The target is a halobacterial output domain-containing protein from Haloferax.

Target sequence: MSVRGTYFTALANEDVVPSDRARVFAIVRDVPEWADDLVDRALPHLAPPESLEHARARVEEAADADGVDNALAVSWQSTDFETRFRSYLRTTGPREVLATVQSDADERPVLLVSWRSDDRYDHRRIVLEELQQRTQDGPCDDGRHEWSRGSVVGVLVCDICGYSSQSVVDWFDQPVRVAYGGDRR

Starting minibinder: MTEEQRKFLEKLAPRYKRRLKYLKAILEHFAHKLSKKDFEDAKSAYEKLKQKYEKVKQILKEDEEQ

Modelled complex:
């Protein structure tokens, strides 16, 4: 099985529809009340510590006010965010939660959720890298998905990785196509 | 419209309404969690879905009036 990432807007808009077998974990400190229907559990130990995120956000605000083109990237570099967050993940609490996630991923698809779509400057990428260093390549990395019907009309979901094949088929849209593999026929 | 088509739209409408609810909550209360691009993408998704939802409601309303 595999661990993959997504973000709240994709879940909310059904751009990603997890399979019934998948476990969906929000790696944020607080999950909004309305999001309880979208995720199975919050794992706040895998979110940035408040002091680190506060420091990053202050630098980002200052850079944005100064007209810096990529204030987020500057905030990551200036606070040494990636190094500090990786060190944090190696402390006892986060390590235990990572081990639990790895154990779940051995038996079923796992999706980790944060806010940003682009994970280049998001802690989700770091958590995924920590977990993926402990897993071998799966069939989905080669596009060999096992598709089945999900709960959303016109959406196929991979039983291995938990990712969905395409947007919802409705009155005004085209039928769903396989998103990861080539056209099988 | 066939009965099968009507049933599909009747199932689709509450799904669209739920997606609109979540997207609206994100845009109104969690914009600070999103990049500028992600906010604009979510806003576009919301407006597009709202138009589809209103069309579905109108189609169902007109069919009832027959």
């Amino acid at each position: 099985m595999s661990v993959r990432g997504t973000y709240f807007t994709a879940l909310a808009n059904e751009d990603v529809v997890p399979s019934d077998r998948a476990r969906v974990f929000a790696i944020v400190r607080d999950v909004p009340e309305w999001a309880d229907d979208l995720v199975d559990r919050a794992l706040p130990h895998l979110a940035p510590p408040e002091s680190l995120e506060h420091a990053r956000a202050r630098v980002e605000e200052a850079a944005d006010a100064d007209g810096v083109d990529n204030a987020l990237a500057v905030s990551w570099q200036s606070t040494d965010f990636e190094t500090r967050f990786r060190s944090y993940l190696r402390t006892t609490g986060p390590r235990e939660v990572l081990a639990t996630v790895q154990s779940d991923a051995d038996e079923r698809p796992v999706l980790l959720v944060s806010w940003r779509s682009d994970d280049r400057y998001d802690h989700r990428r770091i958590v995924l890298e920590e977990l993926q260093q402990r897993t071998q390549d799966g069939p989905c990395d080669d596009g060999r998905h096992e598709w089945s019907r999900g709960s959303v009309v016109g959406v196929l979901v991979c039983d291995i990785c938990g990712y969905s094949s395409q947007s919802v088929v409705d009155w005004f849209d085209q039928p769903v196509r396989v998103a990861y593999g080539g056209d099988r026929r | 419209m066939t009965e099968e088509q009507r049933k599909f739209l009747e199932k689709l409408a509450p799904r669209y309404k739920r997606r609109l609810k979540y997207l609206k909550a994100i845009l109104e209360h969690f914009a600070h969690k999103l990049s500028k691009k992600d906010f604009e993408d979510a806003k576009s998704a919301y407006e597009k879905l709202k138009q589809k939802y209103e069309k579905v409601k109108q189609i169902l309303k007109e069919d009832e009036e027959q």

All structures and effects on binding described here come from computational prediction, not from measurements at the bench.

## Mutant 1: F30L

Binder F30, in helix 1, packs against target P32, W34 and W115. With leucine there, the mutant ranks far lower than the starting design, which remains the incumbent, the best design so far. No reliable pose emerges. Leucine keeps the hydrophobic character but may fit these rings poorly.

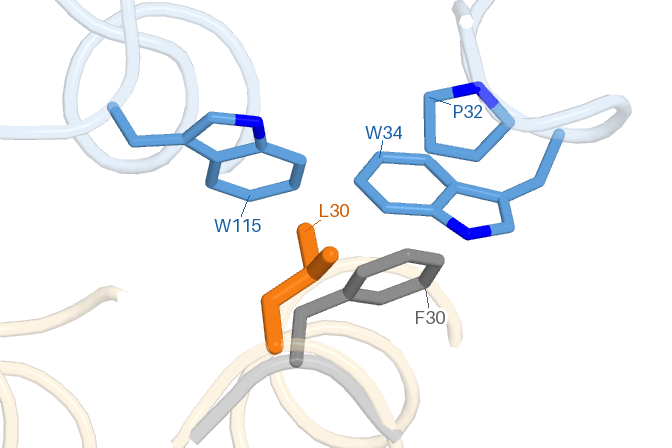
F30L overlaid on the incumbent's pose near target P32, W34 and W115, with the old side chain gray, the new one orange and target residues blue. In every panel, a dashed line is a polar contact in that particular model; the description keeps to bonds found in a majority of the models.

## Mutant 2: I26R, D38L

Binder I26 lies against target W34 and W115, while D38, in helix 2, hydrogen-bonds to target S117, including its backbone. The pair brings a large predicted loss, and the binder's placement becomes uncertain. A charge enters a hydrophobic contact and a hydrogen-bond acceptor disappears; either could be responsible.

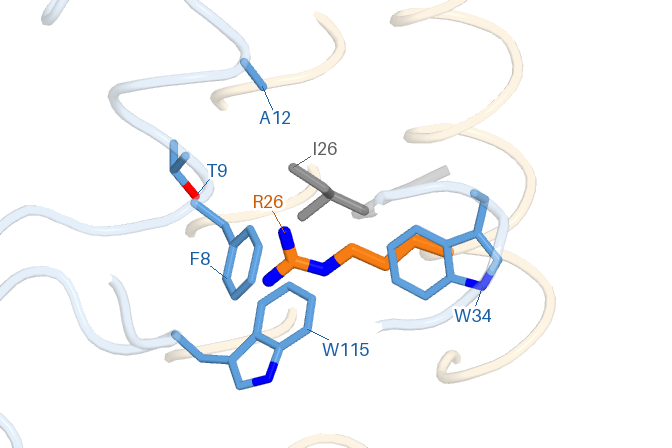
I26R beside target W34 and W115.

## Mutant 3: A25G

The methyl group of binder A25 rests on target W34. Removing it is strongly disfavored by the calculation. The complex has no dependable pose, perhaps because glycine both gives up this packing and loosens helix 1.

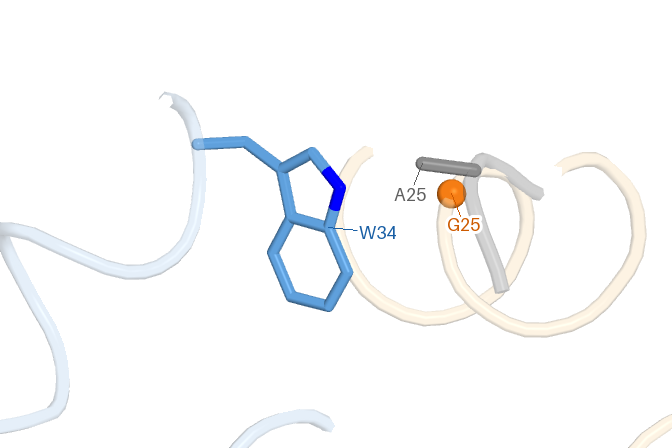
A25G beside target W34, overlaid on the incumbent's pose.

## Mutant 4: Y16M, A45S

Both binder positions are peripheral: Y16 grazes target D170, and A45, in helix 2, grazes target N13. The mutant ranks much worse. M16 has no stable contact, but S45 hydrogen-bonds to N13, and binder F8 and I59 pick up target V169 and F172, respectively. These added contacts leave the drop unexplained.

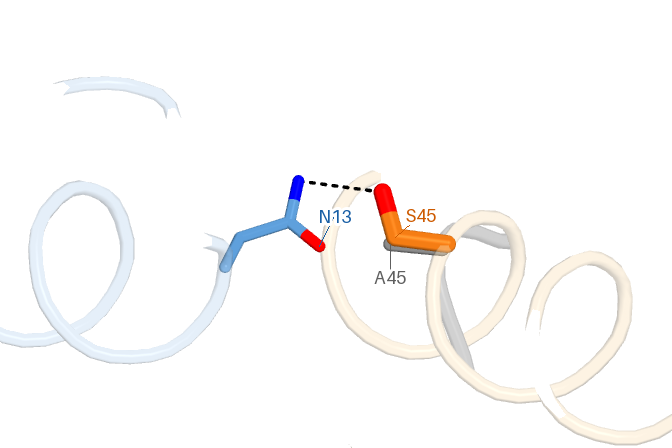
A45S beside target N13.

## Mutant 5: I26T

Threonine replaces the binder isoleucine that packs on target W34 and W115. Predicted binding is sharply reduced, with no trustworthy pose. Threonine keeps the branched shape but is smaller and polar, so this site probably needs a fully hydrophobic side chain.

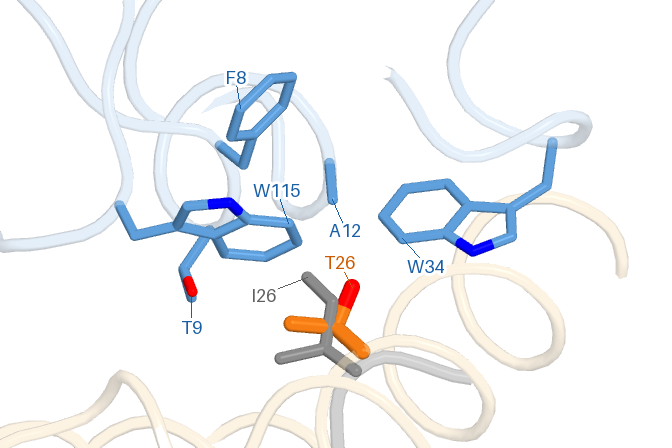
I26T near target W34 and W115, overlaid on the incumbent's pose.

## Mutant 6: F30L, K33R

Binder F30 touches target P32, W34 and W115, and K33 also leans on W115. Together the mutations rank far lower, and the binder cannot be placed with confidence. F30L alone does the same, so arginine offers no rescue, and its own effect stays unknown.

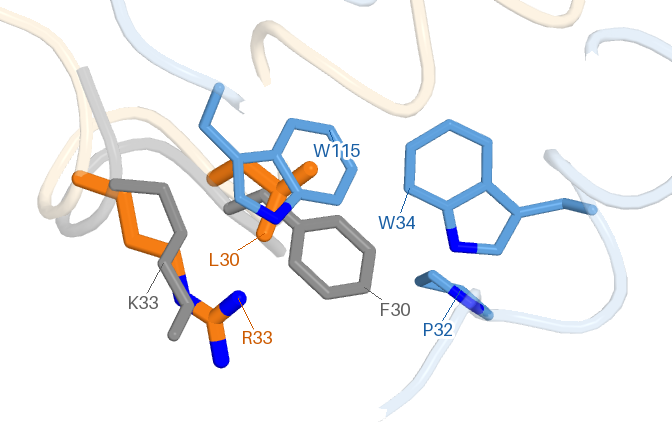
F30L and K33R with target P32, W34 and W115.

## Mutant 7: R19Y

Binder R19 packs along target N13 and E14 and hydrogen-bonds to N13, including its backbone. Tyrosine gives a large predicted loss and no settled pose. A rigid ring probably cannot follow this polar surface as a flexible hydrogen-bond donor can.

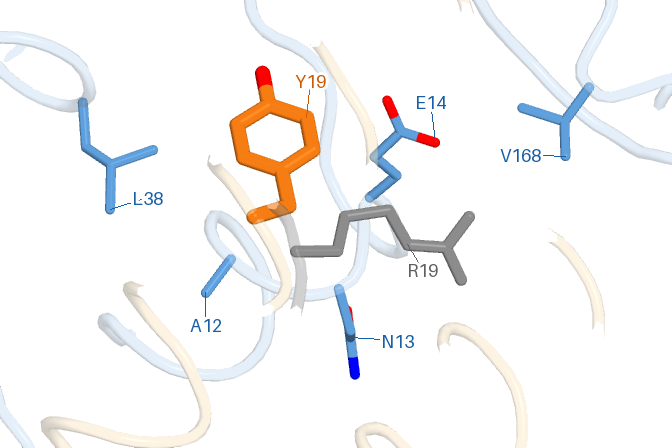
R19Y near target N13 and E14.

## Mutant 8: D38A

This time binder D38, the hydrogen-bonding partner of target loop residue S117, changes alone. The calculation heavily disfavors the mutant and finds no convincing pose. Alanine's side chain cannot accept hydrogen bonds, which suggests that the link to S117 anchors helix 2.

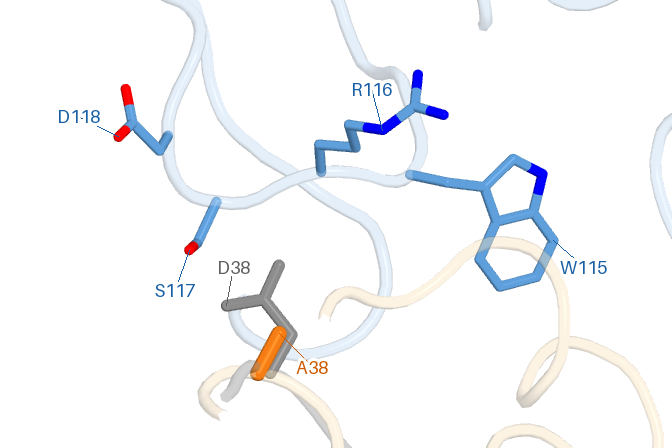
D38A near target R116 and S117, overlaid on the incumbent's pose.

## Mutant 9: R15L

Binder R15 forms a salt bridge with target E14. The leucine mutant ranks much lower. L15 makes no lasting contact, although binder I26, K33 and I59 now reach target F8, D30 and F172, respectively. The missing charge pair apparently matters more than this extra packing.

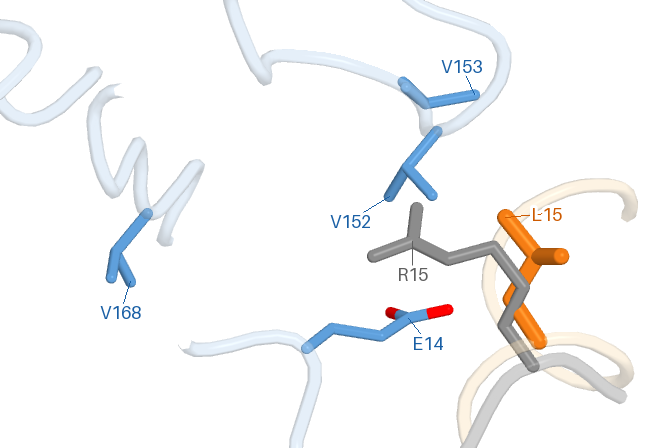
R15L near target E14, V152 and V153.

## Mutant 10: Y16F, L49F

Binder Y16 only brushes target D170, and L49, in helix 2, brushes target N13. The result is a steep predicted loss. F16 has no steady partner, while F49 packs on N13 and target V169. Binder K48 and K52 also reach V169 and I26 meets target F8, but binder L9 leaves target W171. The larger ring may shift the helices, though Y16F could also contribute.

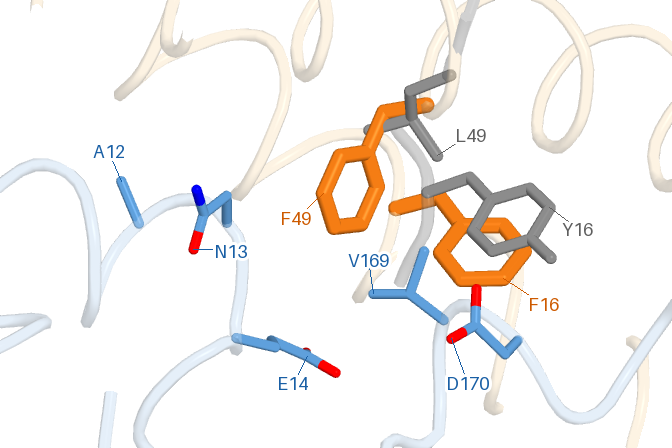
L49F and Y16F near target N13, V169 and D170.

## Mutant 11: A25H

Histidine takes the place of the small binder residue resting on target W34. It ranks far worse, and the pose is unresolved. Taken with A25G, this suggests a snug site that benefits from a methyl group but has no room for a ring.

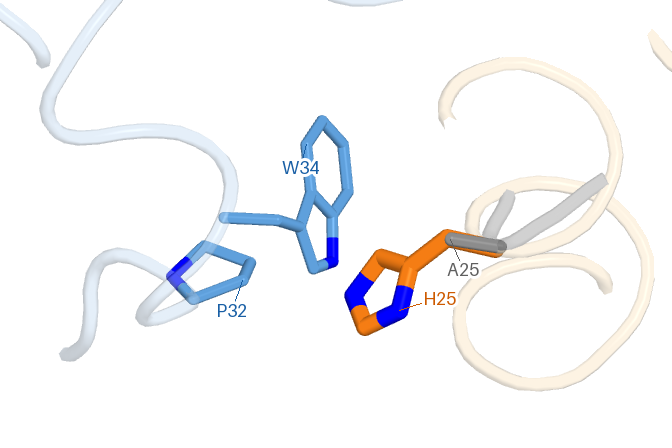
A25H near target P32 and W34, overlaid on the incumbent's pose.

## Mutant 12: K33H

Binder K33, late in helix 1, packs on target W115. Predicted binding is improved, and this mutant becomes the incumbent. H33 keeps the W115 contact and also packs against target D30 and hydrogen-bonds to it. Binder L9, I26 and F30 gain contacts with target F172, F8 and D30, respectively, while K55 loses F172. A compact polar ring plausibly suits a spot flanked by an indole and a carboxylate.

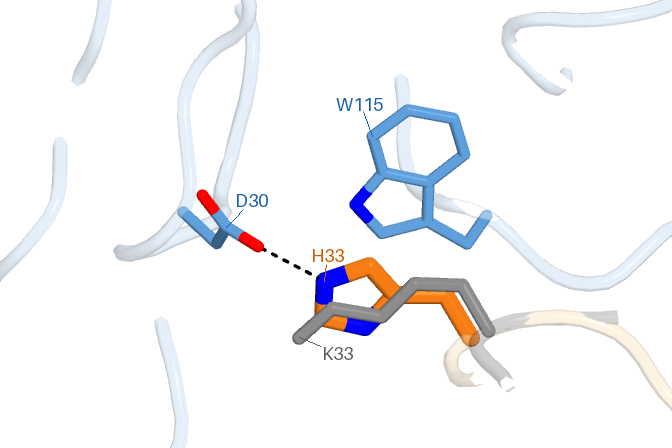
K33H between target D30 and W115.

## Mutant 13: D38E

With H33 now in place, binder D38 still hydrogen-bonds to target S117. Lengthening it to glutamate ranks lower. E38 keeps those bonds, packs on target R116 and S117, and adds a salt bridge to R116. The contacts do not explain the loss; possibly the shorter aspartate holds the loop at a better distance.

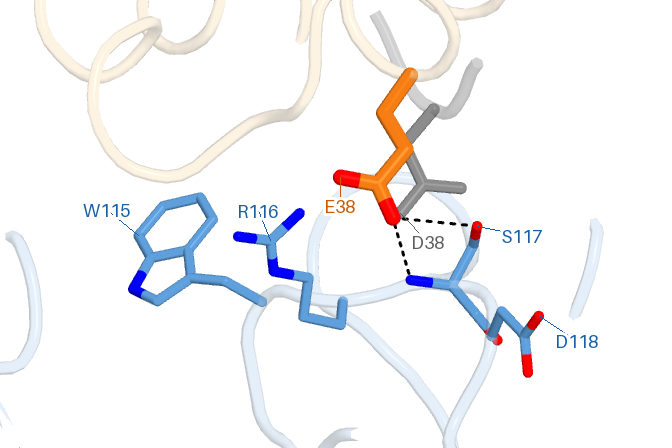
D38E beside target R116 and S117.

## Mutant 14: Q5A, L23F

In the incumbent, binder Q5 packs on target W171, and L23 on target A12 and N13. This combination is strongly disfavored. A5 still touches W171, F23 keeps N13 but trades A12 for T9, and binder L9 loses target F172. Phenylalanine may be too bulky against the target helix, but neither mutation is tested alone.

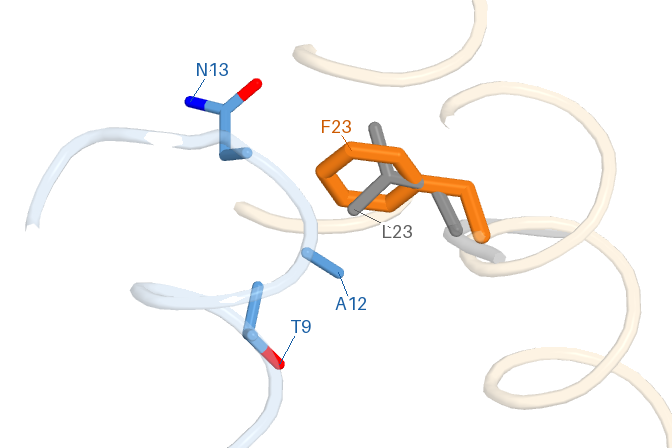
L23F near target T9, A12 and N13.

## Mutant 15: R19Q

Binder R19 now hydrogen-bonds to target N13 and forms a salt bridge with E14. With glutamine, predicted binding is essentially unchanged, and the incumbent stays. Q19 packs on both residues and hydrogen-bonds to E14, while binder L9 loses target F172. Alongside R19Y, this suggests that a flexible polar side chain matters more here than charge.

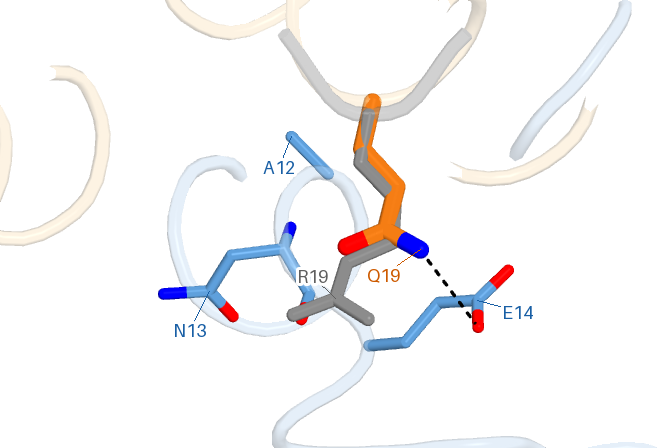
R19Q beside target N13 and E14.

## Mutant 16: Q5S, L12V

Binder Q5 touches target W171, whereas L12 has no consistent partner. The mutant ranks about level with the incumbent and is not kept. S5 lets go of W171, and V12 only skims target V153. The position 5 contact therefore looks dispensable.

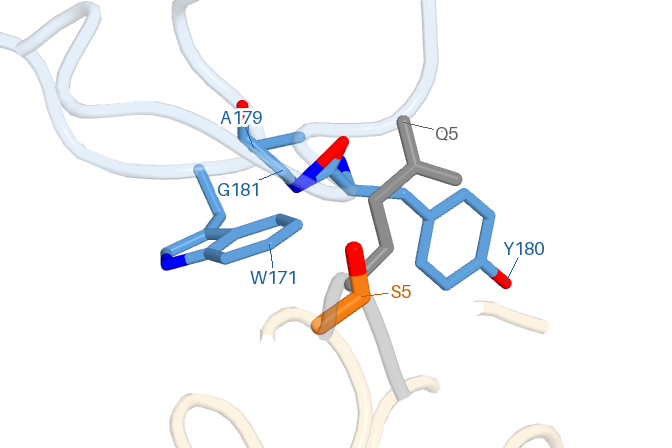
Q5S near target W171.

## Mutant 17: Y22R, F30S

Binder Y22 packs on target W34, D37 and L38 and hydrogen-bonds to D37; binder F30 covers target D30, P32, W34 and W115. The pair yields a predicted gain and becomes the incumbent, with H33 retained.

R22 packs on target A12, W34 and L38 and forms salt bridges with E14 and D37. S30 hydrogen-bonds to W34 and touches W115. Binder R15 adds packing on target V153, I26 exchanges target F8 and W115 for T9, and H33 loses its hydrogen bond to D30. Arginine seems well matched to hydrophobic residues bordered by acids, and serine offers a hydrogen bond that leucine at position 30 could not. Neither mutation can be credited separately.

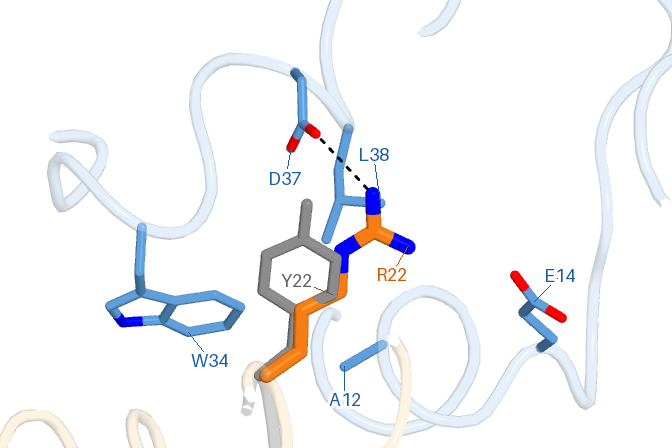
Y22R among target A12, E14, W34, D37 and L38.

## Mutant 18: R15D, R22H

Binder R15 pairs with target E14, packs on V152 and V153, and hydrogen-bonds to the V153 backbone. R22 bridges target E14 and D37 while packing on A12, W34 and L38. Replacing both ranks worse. D15 keeps only a backbone hydrogen bond to V153; H22 retains its packing and hydrogen-bonds to D37. Neither forms a salt bridge, so weaker charge complementarity is the likely cause, consistent with R15L.

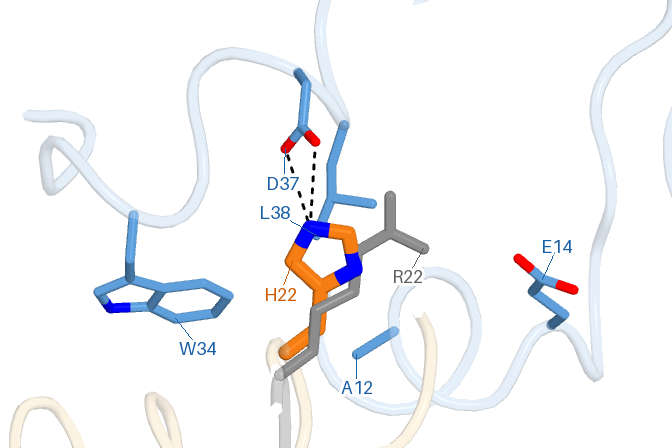
R22H near target E14, W34 and D37.

## The final design

The best design overall is mutant 17, carrying Y22R, F30S and K33H. It ranks far higher than the starting design, and its interface is predicted with confidence.

Final sequence: MTEEQRKFLEKLAPRYKRRLKRLKAILEHSAHHLSKKDFEDAKSAYEKLKQKYEKVKQILKEDEEQ

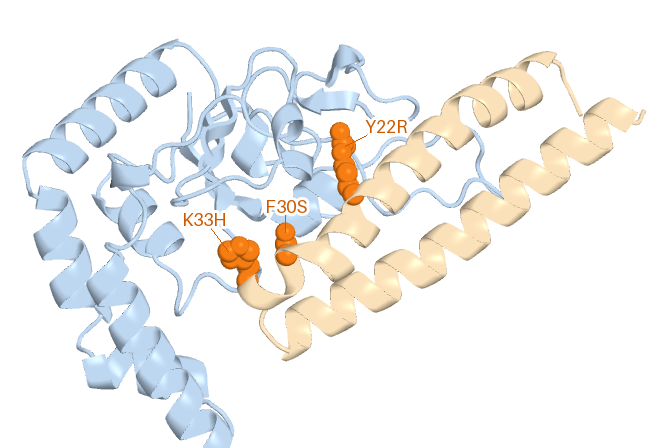
The final complex, with the target pale blue, the binder pale orange and the mutated side chains as orange spheres.

## What the target wants

The predictions favor a binder whose first helix carries most of the interface, with positive charge facing target E14 and D37. In the final design, binder R15, R18 and R22 all pair with E14, and R22 also reaches D37. Position 19 calls for a flexible hydrogen-bond donor along target N13 and E14, either arginine or glutamine.

Around target W34 and W115, the favored binder residues are a small alanine at 25, a hydrophobic isoleucine at 26 and histidine at 33. Serine at 30 is favored in combination with R22. On helix 2, aspartate is the best residue tried at 38 for holding target S117. Binder F8, L9, K55 and I59 complete the interface against target V153, W171 and F172, though these positions are never mutated.

The calculations argue against glycine or histidine at 25, polar residues at 26, leucine at 15 or 30, tyrosine at 19, and removing or lengthening the acid at 38. Phenylalanine at 23 or 49 and replacements for Y16 are also suspect, but appear only in double mutants. Extra contacts alone are a poor guide, since several mutants gain them and still rank lower.